# Reading the interface between a minibinder and RsmD

The starting design is a 70-residue minibinder that lays its strands and a helix against RsmD, the 16S rRNA (guanine(966)-N(2))-methyltransferase from Bacillota. Every structure and binding outcome described here comes from computation, and none from measurement.

Target sequence: MRVITGTARGRRLTTREGSETRPTPERVKEAIFSIIQFQVEGRRVLDAFAGSGQLGIEALSRGAAYADFLDSSKESVNVIQKNLEATGLAQRAAVHQTDALLFLQRKAIPYDLCFLDPPYRTGLLQQALPLCAAVMNPGGVIFCEHPDDETMPDCAGDFVKNRTYRYGKIMVTTFVHKDVSK

Starting design: GRRYLITLSIYDEDDEEIGEDDEPEAEIEEYIDEEDLTERDKEYLYEIAENINSDPEYKNIKVTVELEDN

A model of the two together, with the target as the first chain:
Amino acid sequence: MRVITGTARGRRLTTREGSETRPTPERVKEAIFSIIQFQVEGRRVLDAFAGSGQLGIEALSRGAAYADFLDSSKESVNVIQKNLEATGLAQRAAVHQTDALLFLQRKAIPYDLCFLDPPYRTGLLQQALPLCAAVMNPGGVIFCEHPDDETMPDCAGDFVKNRTYRYGKIMVTTFVHKDVSK
Amino acid sequence: GRRYLITLSIYDEDDEEIGEDDEPEAEIEEYIDEEDLTERDKEYLYEIAENINSDPEYKNIKVTVELEDN
């Protein structure tokens, strides 16, 4: 995987499993984010189930002011930290080995962009989404990746479903604040 | 005014049959009004398209950007 654009463009990112990653769904998700979200500069980012940190790192490369990366796995945290160092973006990032739901309940500093990509069919997305909405600035966007058999709610707190993008059985659904929706 | 039409076309990498290589497996279309983009946003849009289209790891993904009159 490579950073698509910004100050770290072309830098290689490692995954937890190295070359075993099947990259097509992840590349589609990255491409979707890249072509639908242009307002990144100066924003505060949460990558709540960060894995390799690909999306949060892309946002940092494009000029996000700050990113928090959450993952419960020590292996994932180590990969994210290595990728932040390899891209030169570590100074605008913090990596947390933590339960994302616990982190969100502590009412962190508000975010402008949040990525929710938990393991499928665990109920974590449905639990994380309202907690994430409660810590978002009103001008923010929540990006959810989910399989097509997990129904997303119409709203979460003051945030409402905006658009859904589909590749096969994988969906990306965005949420925006009700006052900026339409 | 004018608007950008952005098309993300996704092809099957390895599973071609005769005649299938020219048809995408999926397409995603996004319209963005030109007035909603700064000059920096326009530069990023074209840069993103070029970077995806030229990257061997994205060889099954094509991005086209067209500026259209409304």
């Amino acid at each position: 995987m490579r950073v698509i654009t910004g100050t770290a463009r072309g830098r290689r990112l490692t995954t937890r499993e190295g070359s075993e990653t099947r990259p097509t769904p992840e590349r589609v998700k990255e491409a979707i984010f890249s072509i639908i979200q242009f307002q990144v500069e100066g924003r505060r980012v949460l990558d709540a189930f960060a894995g390799s940190g690909q999306l949060g790192i892309e946002a940092l490369s494009r000029g996000a002011a700050y990113a928090d990366f959450l993952d419960s796995s020590k292996e994932s945290v180590n990969v994210i930290q290595k990728n932040l160092e390899a891209t030169g973006l570590a100074q605008r990032a913090a990596v947390h080995q933590t339960d994302a739901l616990l982190f969100l309940q502590r009412k962190a500093i508000p975010y402008d962009l949040c990525f929710l990509d938990p393991p499928y069919r665990t109920g974590l997305l449905q639990q994380a989404l309202p907690l994430c909405a409660a810590v978002m600035n009103p001008g923010g966007v929540i990006f959810c990746e989910h399989p097509d058999d997990e129904t997303m709610p119409d709203c979460a707190g003051d945030f409402v479903k905006n658009r859904t993008y589909r590749y096969g059985k994988i969906m990306v659904t965005t949420f925006v604040h009700k006052d900026v929706s339409k | 005014g004018r608007r950008y039409l952005i098309t993300l076309s996704i092809y099957d990498e390895d599973d071609e049959e005769i005649g299938e290589d020219d048809e995408p497996e999926a397409e995603i279309e996004e319209y963005i009004d030109e007035e909603d983009l700064t000059e920096r946003d326009k530069e990023y849009l074209y840069e993103i398209a070029e970077n995806i289209n030229s990257d061997p790891e994205y060889k099954n993904i094509k991005v086209t950007v067209e500026l259209e009159d409304n």

On the binder's first strand, I6, L8 and I10 cover a hydrophobic patch made of target V28, A31, I35 and Y167. The second strand sets A26 and I28 against target Y167, Y165 and I32, while binder E30 pairs with target R163. Binder I32, L37, D41 and L45 gather around target F38. Along the helix, binder I48 and I52 meet target I4, T5, A31 and S34, and beyond it binder E57, Y58 and I61 lie against target R27. Each mutant is made from, and compared with, the best design so far, called the parent.

1. The first mutant combines E47F and E57Q. In the parent, E47 on the helix hydrogen-bonds to target T5, while E57 in a loop forms salt bridges with target R12 and R27 and a hydrogen bond to the backbone of target M1. Binding-wise, the variant is predicted to be severely impaired. No reliable bound arrangement emerges, so there are no new contacts to read. Removing two acids beside an arginine-rich surface may be costly, but their effects cannot be separated.

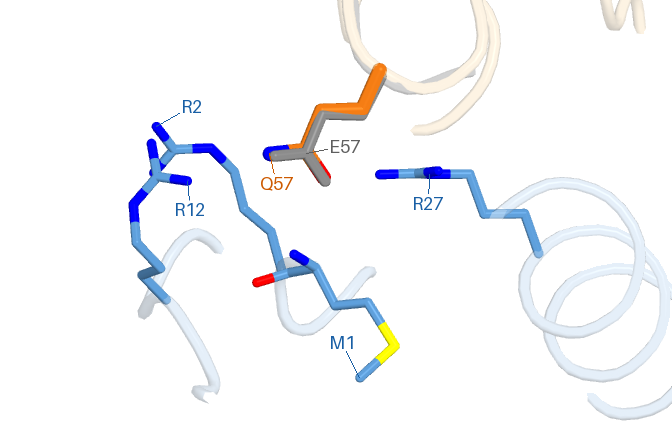
E57Q is overlaid on the parent's pose near target M1, R2, R12 and R27, with the old side chain gray, the new one orange and the target's residues blue. The close-ups each come from a single predicted structure, whose polar contacts are dashed; the discussion ignores those that don't recur across predictions.

2. L37M and D55S alter two binder loop residues. L37 rests on target F38, and D55 only grazes target R2. The computed binding call for the pair is a large loss, and the mutant cannot be placed on the target with confidence. Flexible methionine may fit the ring less well than leucine, or the aspartate may help shape its own loop.

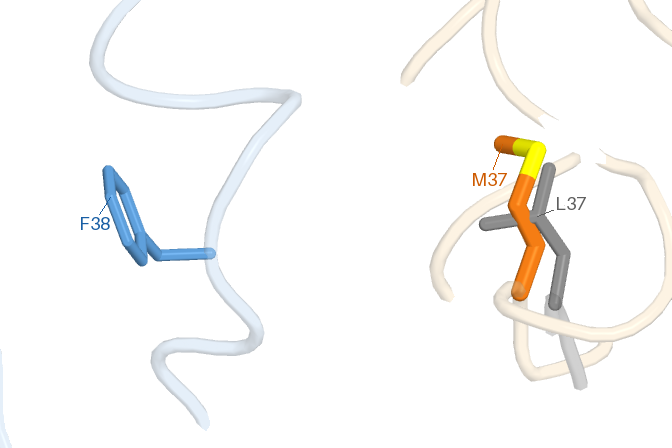
L37M is shown beside target F38.

3. I52F puts an aromatic ring on the binder's helix, where isoleucine touches target I4 and A31. With this swap, the binder is expected to hold the target far more loosely, and its position becomes uncertain. Both side chains are hydrophobic, so the likely difficulty is accommodating the ring among the neighbours it has in this parent.

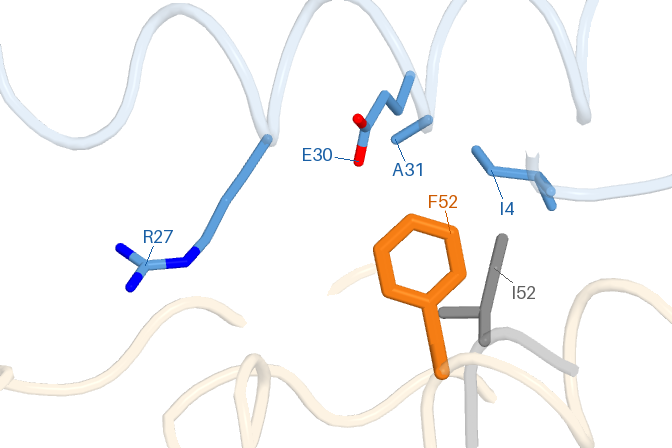
I52F is shown with target I4, R27, E30 and A31.

4. E25D shortens a second-strand residue that brushes target Y167, and Y58W enlarges a loop residue lying against target I4 and R27. Together they leave the design a much weaker binder in the prediction. There is no trustworthy complex to inspect. Because Y58 is the more engaged of the two, a poor fit of the wider tryptophan is plausible, though unproven.

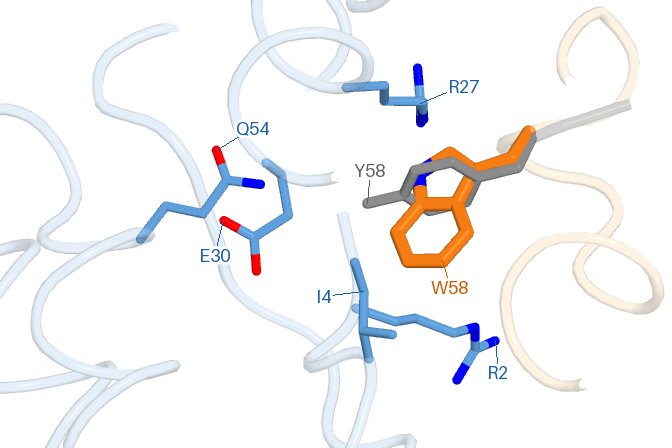
Y58W is overlaid on the parent's pose among target R2, I4, R27, E30 and Q54.

5. I10M and L37F change opposite ends of the interface. Binder I10 sits against target V28 and Y167, and binder L37 against target F38. The modelled verdict is sharply worsened binding, without a dependable pose. Isoleucine's branched side chain suits a strand, which methionine may support less well, and position 37 may prefer leucine's shape. Either swap could be responsible.

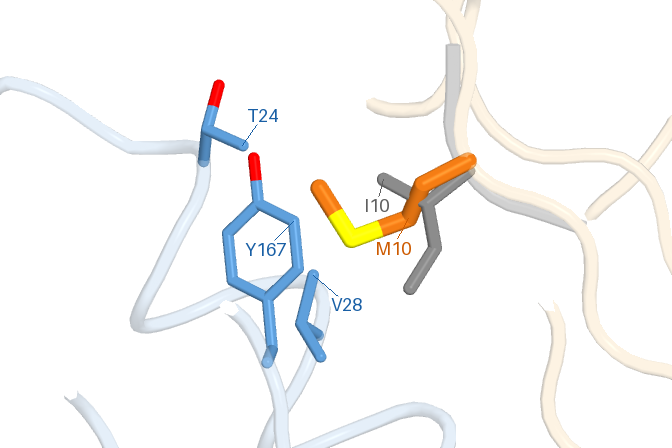
I10M is overlaid on the parent's pose near target T24, V28 and Y167.

6. D41E lengthens an acid on the binder's helix, and L45A trims a side chain one turn away. Both old residues touch target F38. Introduced into this binder, the pair is a predicted improvement for binding, and the mutant becomes the parent. Both new residues keep contact with F38, and binder E41 also reaches target Q39. Elsewhere, binder I6 gains target F38, binder L8 gains target I32, and binder D36 makes a backbone hydrogen bond with target Q39. Binder E57 loses its salt bridges to target R12 and R27, so these appear dispensable here. Alanine may let the target's ring settle closer while glutamate extends the helix's reach, but neither swap is tested alone.

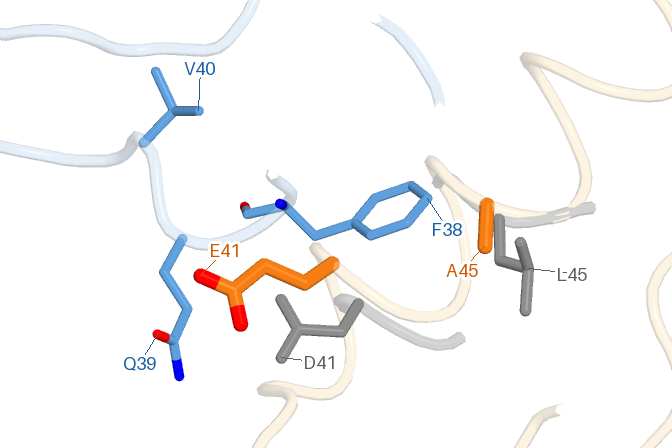
D41E and L45A are shown with target F38, Q39 and V40.

7. Y44N and A45M change adjacent helix positions. Binder Y44 lies over target G6 and R62, and A45 meets target F38. In terms of binding, this variant is computed to be badly impaired, and no convincing placement is found. Asparagine cannot supply the broad surface that tyrosine lays over a glycine, and methionine restores bulk beside F38. Either change could unseat the helix.

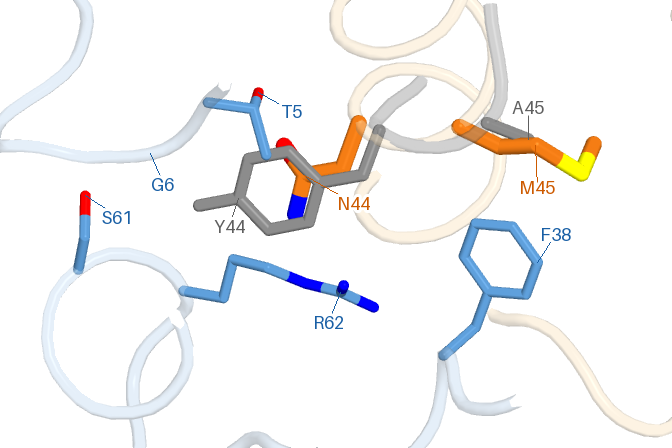
Y44N and A45M are overlaid on the parent's pose near target T5, G6, F38, S61 and R62.

8. I28H and E30I both fall on the second strand. Binder I28 contacts target I32 and Y165. Binder E30 leans on target I36 and Y165, hydrogen-bonds to that tyrosine and forms a salt bridge with target R163. The predicted call is a heavy loss of binding, with the complex left unresolved. A reasonable inference is mismatched chemistry: a polar ring now faces a greasy patch, and a hydrocarbon faces groups that need a polar partner.

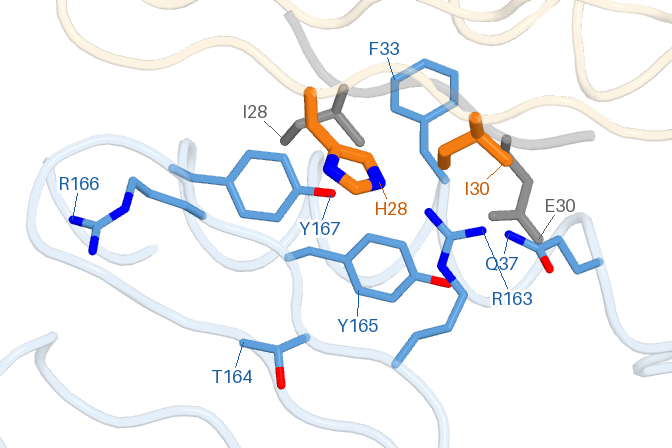
I28H and E30I are shown with target residues including R163, Y165 and Y167.

9. D36P changes a binder loop residue that makes a backbone hydrogen bond with target Q39. With proline in place, the binder is modelled as gripping the target much more loosely, and where it sits is unclear. Proline has no amide hydrogen and restricts backbone angles, so it may disrupt that bond or the shape of the loop.

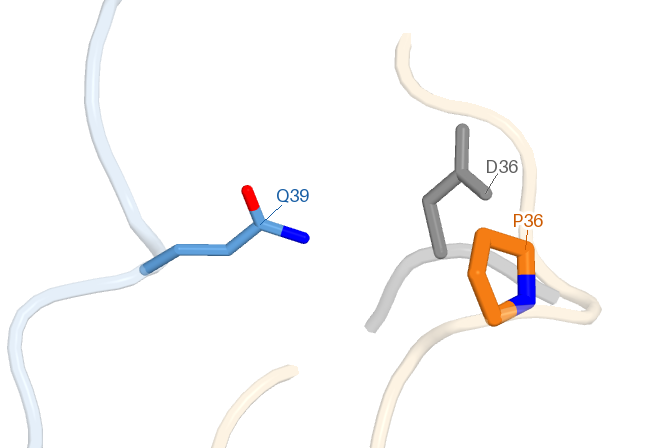
D36P is overlaid on the parent's pose beside target Q39.

10. I6L moves a side-chain branch on the first strand, and R40A removes a charge from the helix. Binder I6 touches target I35 and F38, whereas R40 in this parent only skims target E41. The swaps leave a design predicted to be a far weaker binder, with no credible docking. Leucine may fit the strand less well, or arginine may offer useful attraction even without close contact.

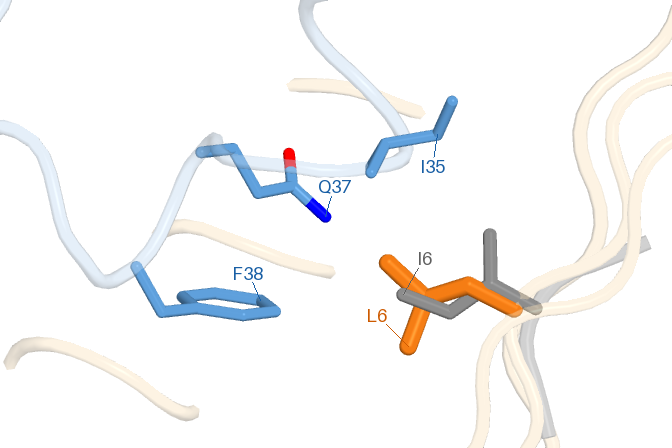
I6L is shown with target I35, Q37 and F38.

11. L37W and Y44R replace the binder leucine against target F38 and the binder tyrosine against target G6 and R62. The computed verdict is greatly worsened binding, and the pose is too uncertain to interpret. Tryptophan may crowd F38, while the new arginine may be repelled by R62. The result fits a preference for the original residues, although neither position has been changed alone.

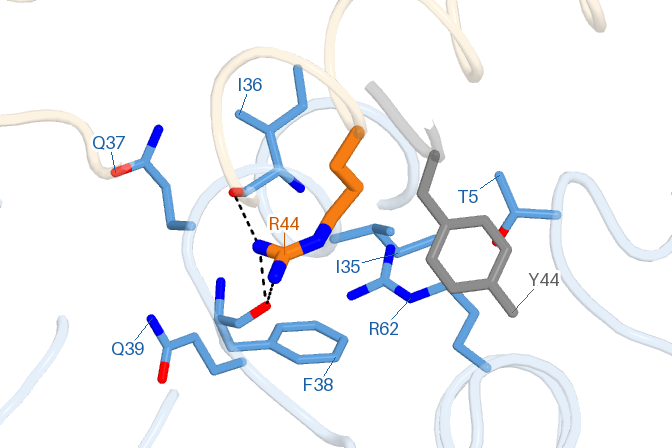
Y44R is shown with target residues including T5, F38 and R62.

12. L8F enlarges a first-strand residue nestled against target A31, I32 and I35. In this binder, the swap is a predicted setback for binding, so the parent stays. F8 keeps target A31 and I35 but loses target I32. Contacts also disappear between binder I6 and target I35, binder A26 and target Y167, and binder I52 and target A31. New hydrogen bonds join binder T38 to target E41, and binder E41 to the backbone of target V40 and E41. The ring probably props the surfaces apart, costing more in packing than those bonds return.

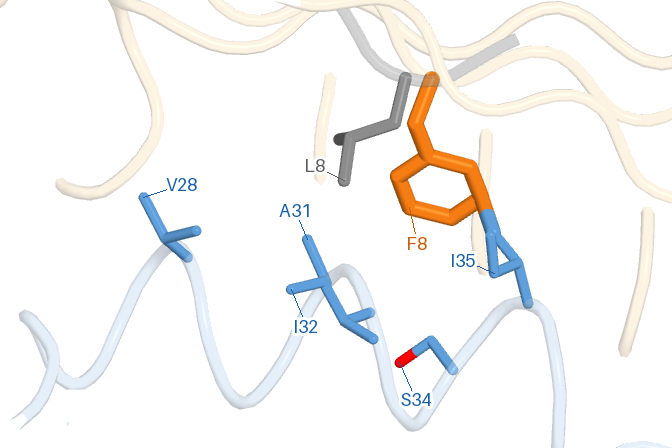
L8F is shown with target V28, A31, I32, S34 and I35.

13. R40D reverses the charge of a helix residue that lies at the edge of contact with target E41. The modelled binding call is a large loss, and the binder finds no well-defined seat. Aspartate may repel the target's glutamate, and it is also a poor helix former. Together with the mutant containing R40A, this suggests that arginine contributes more than its slight contact implies.

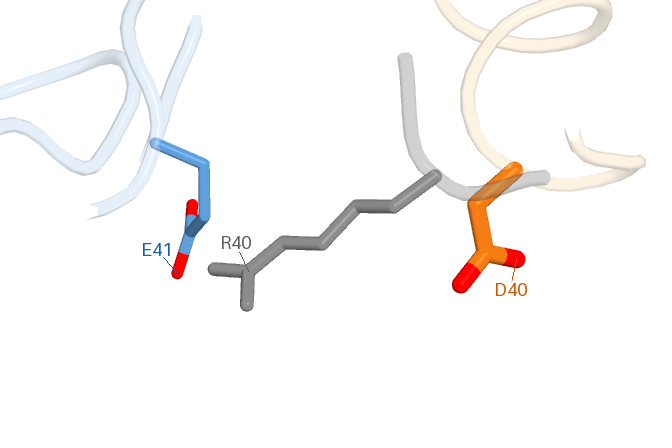
R40D is shown beside target E41.

14. I52F returns, now with I61L on the third strand. Binder I52 touches target I4 and A31, and I61 touches target R27 and V28. Once both swaps are adopted, the binder is predicted to bind more tightly, and this mutant becomes the parent. F52 keeps the old contacts and adds target S34, while L61 only grazes target R27, V28 and A31. Binder E25 gains target Y167, and binder L8 loses target I35. Binder E41 trades packing against target Q39 for a hydrogen bond to the backbone of target V40, and approaches the like-charged target E41. I52F alone fares very poorly in mutant 3, so context matters. L61 may make room for the ring, but the inherited D41E and L45A could also explain the difference.

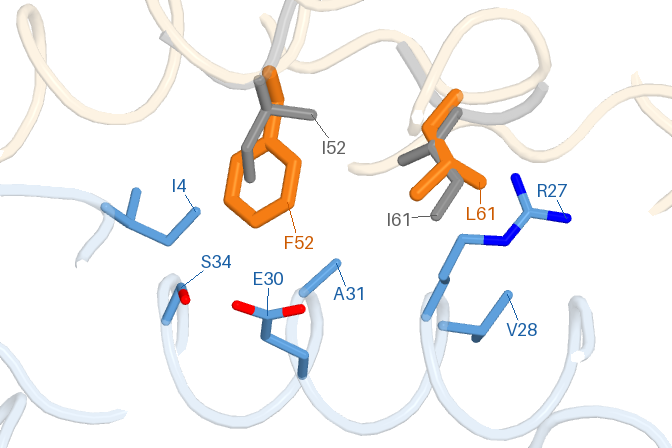
I52F and I61L are shown with target I4, R27, V28, E30, A31 and S34.

15. D15I replaces an acid with a hydrophobic residue in a binder loop, at a position with no lasting target contact. Binding-wise, the variant is predicted to be improved, and it becomes the parent. I15 makes no steady contact either. Binder E30 gains target I35, and binder E41 hydrogen-bonds to the backbone of target Q39. Meanwhile, binder E13 loses a salt bridge with target R27, and binder E25 lets go of target Y167. These mixed changes do not explain the gain, which may be an indirect effect of loop shape or charge.

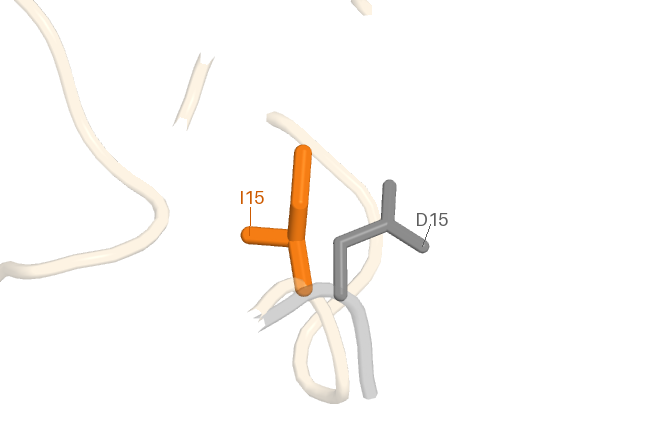
D15I is shown with no target residue near enough to draw.

16. A26M and I32F enlarge two second-strand residues. Binder A26 meets target Y167, and binder I32 meets target F38. The pair leaves the design a weaker binder by prediction, and it is not carried forward. M26 adds target R166 and F32 adds target I36, while binder L8, E41 and F52 also gain packing. However, binder L37 loses target F38, binder E30 loses target I35, and binder E41 loses its hydrogen bond to target Q39. The added bulk may displace neighbours that already fit well.

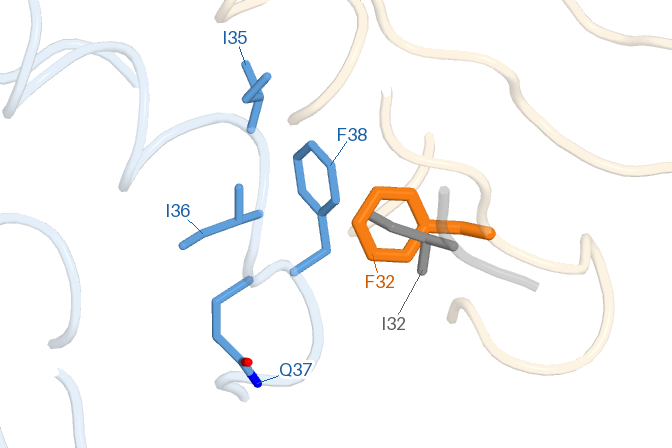
I32F is shown with target I35, I36, Q37 and F38.

The best design overall is mutant 15, which carries D15I, D41E, L45A, I52F and I61L. It is predicted to bind far better than the starting design, and its interface is modelled with confidence.

Final design: GRRYLITLSIYDEDIEEIGEDDEPEAEIEEYIDEEDLTEREKEYAYEIAENFNSDPEYKNLKVTVELEDN

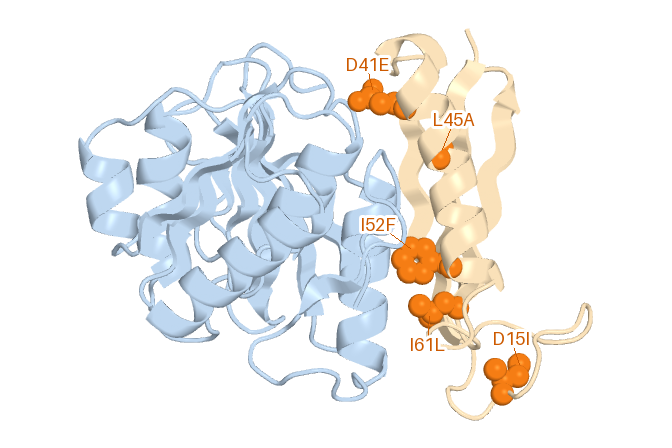
The final complex is shown with the target in pale blue, the binder in pale orange and the side chains that differ from the start as orange spheres.

Against this target, the predictions favor compact hydrophobic side chains on the binder's strands. I6, L8, I10, A26 and I28 cover target V28, A31, I32, I35, Y165 and Y167, with an acid at binder position 30 to engage target R163 and Y165. Target F38 is best surrounded by aliphatic residues, namely binder I6, I32, L37, I48 and a small A45. That alanine is favored together with glutamate at binder position 41, which reaches the backbone of target Q39 to E41.

Aromatic residues suit other parts of the surface: binder Y44 over target G6 and R62, binder Y58 against target R27 and E30, and binder F52 against target I4, A31 and S34. F52 is favored only in the designs that also carry binder E41, A45 and L61. The predictions also support keeping binder R40 and, for unclear reasons, isoleucine at binder position 15. They argue against a ring at binder position 8, proline at 36 and aspartate at 40. Less certainly, because the evidence comes from paired swaps, they discourage adding hydrophobic bulk around target F38.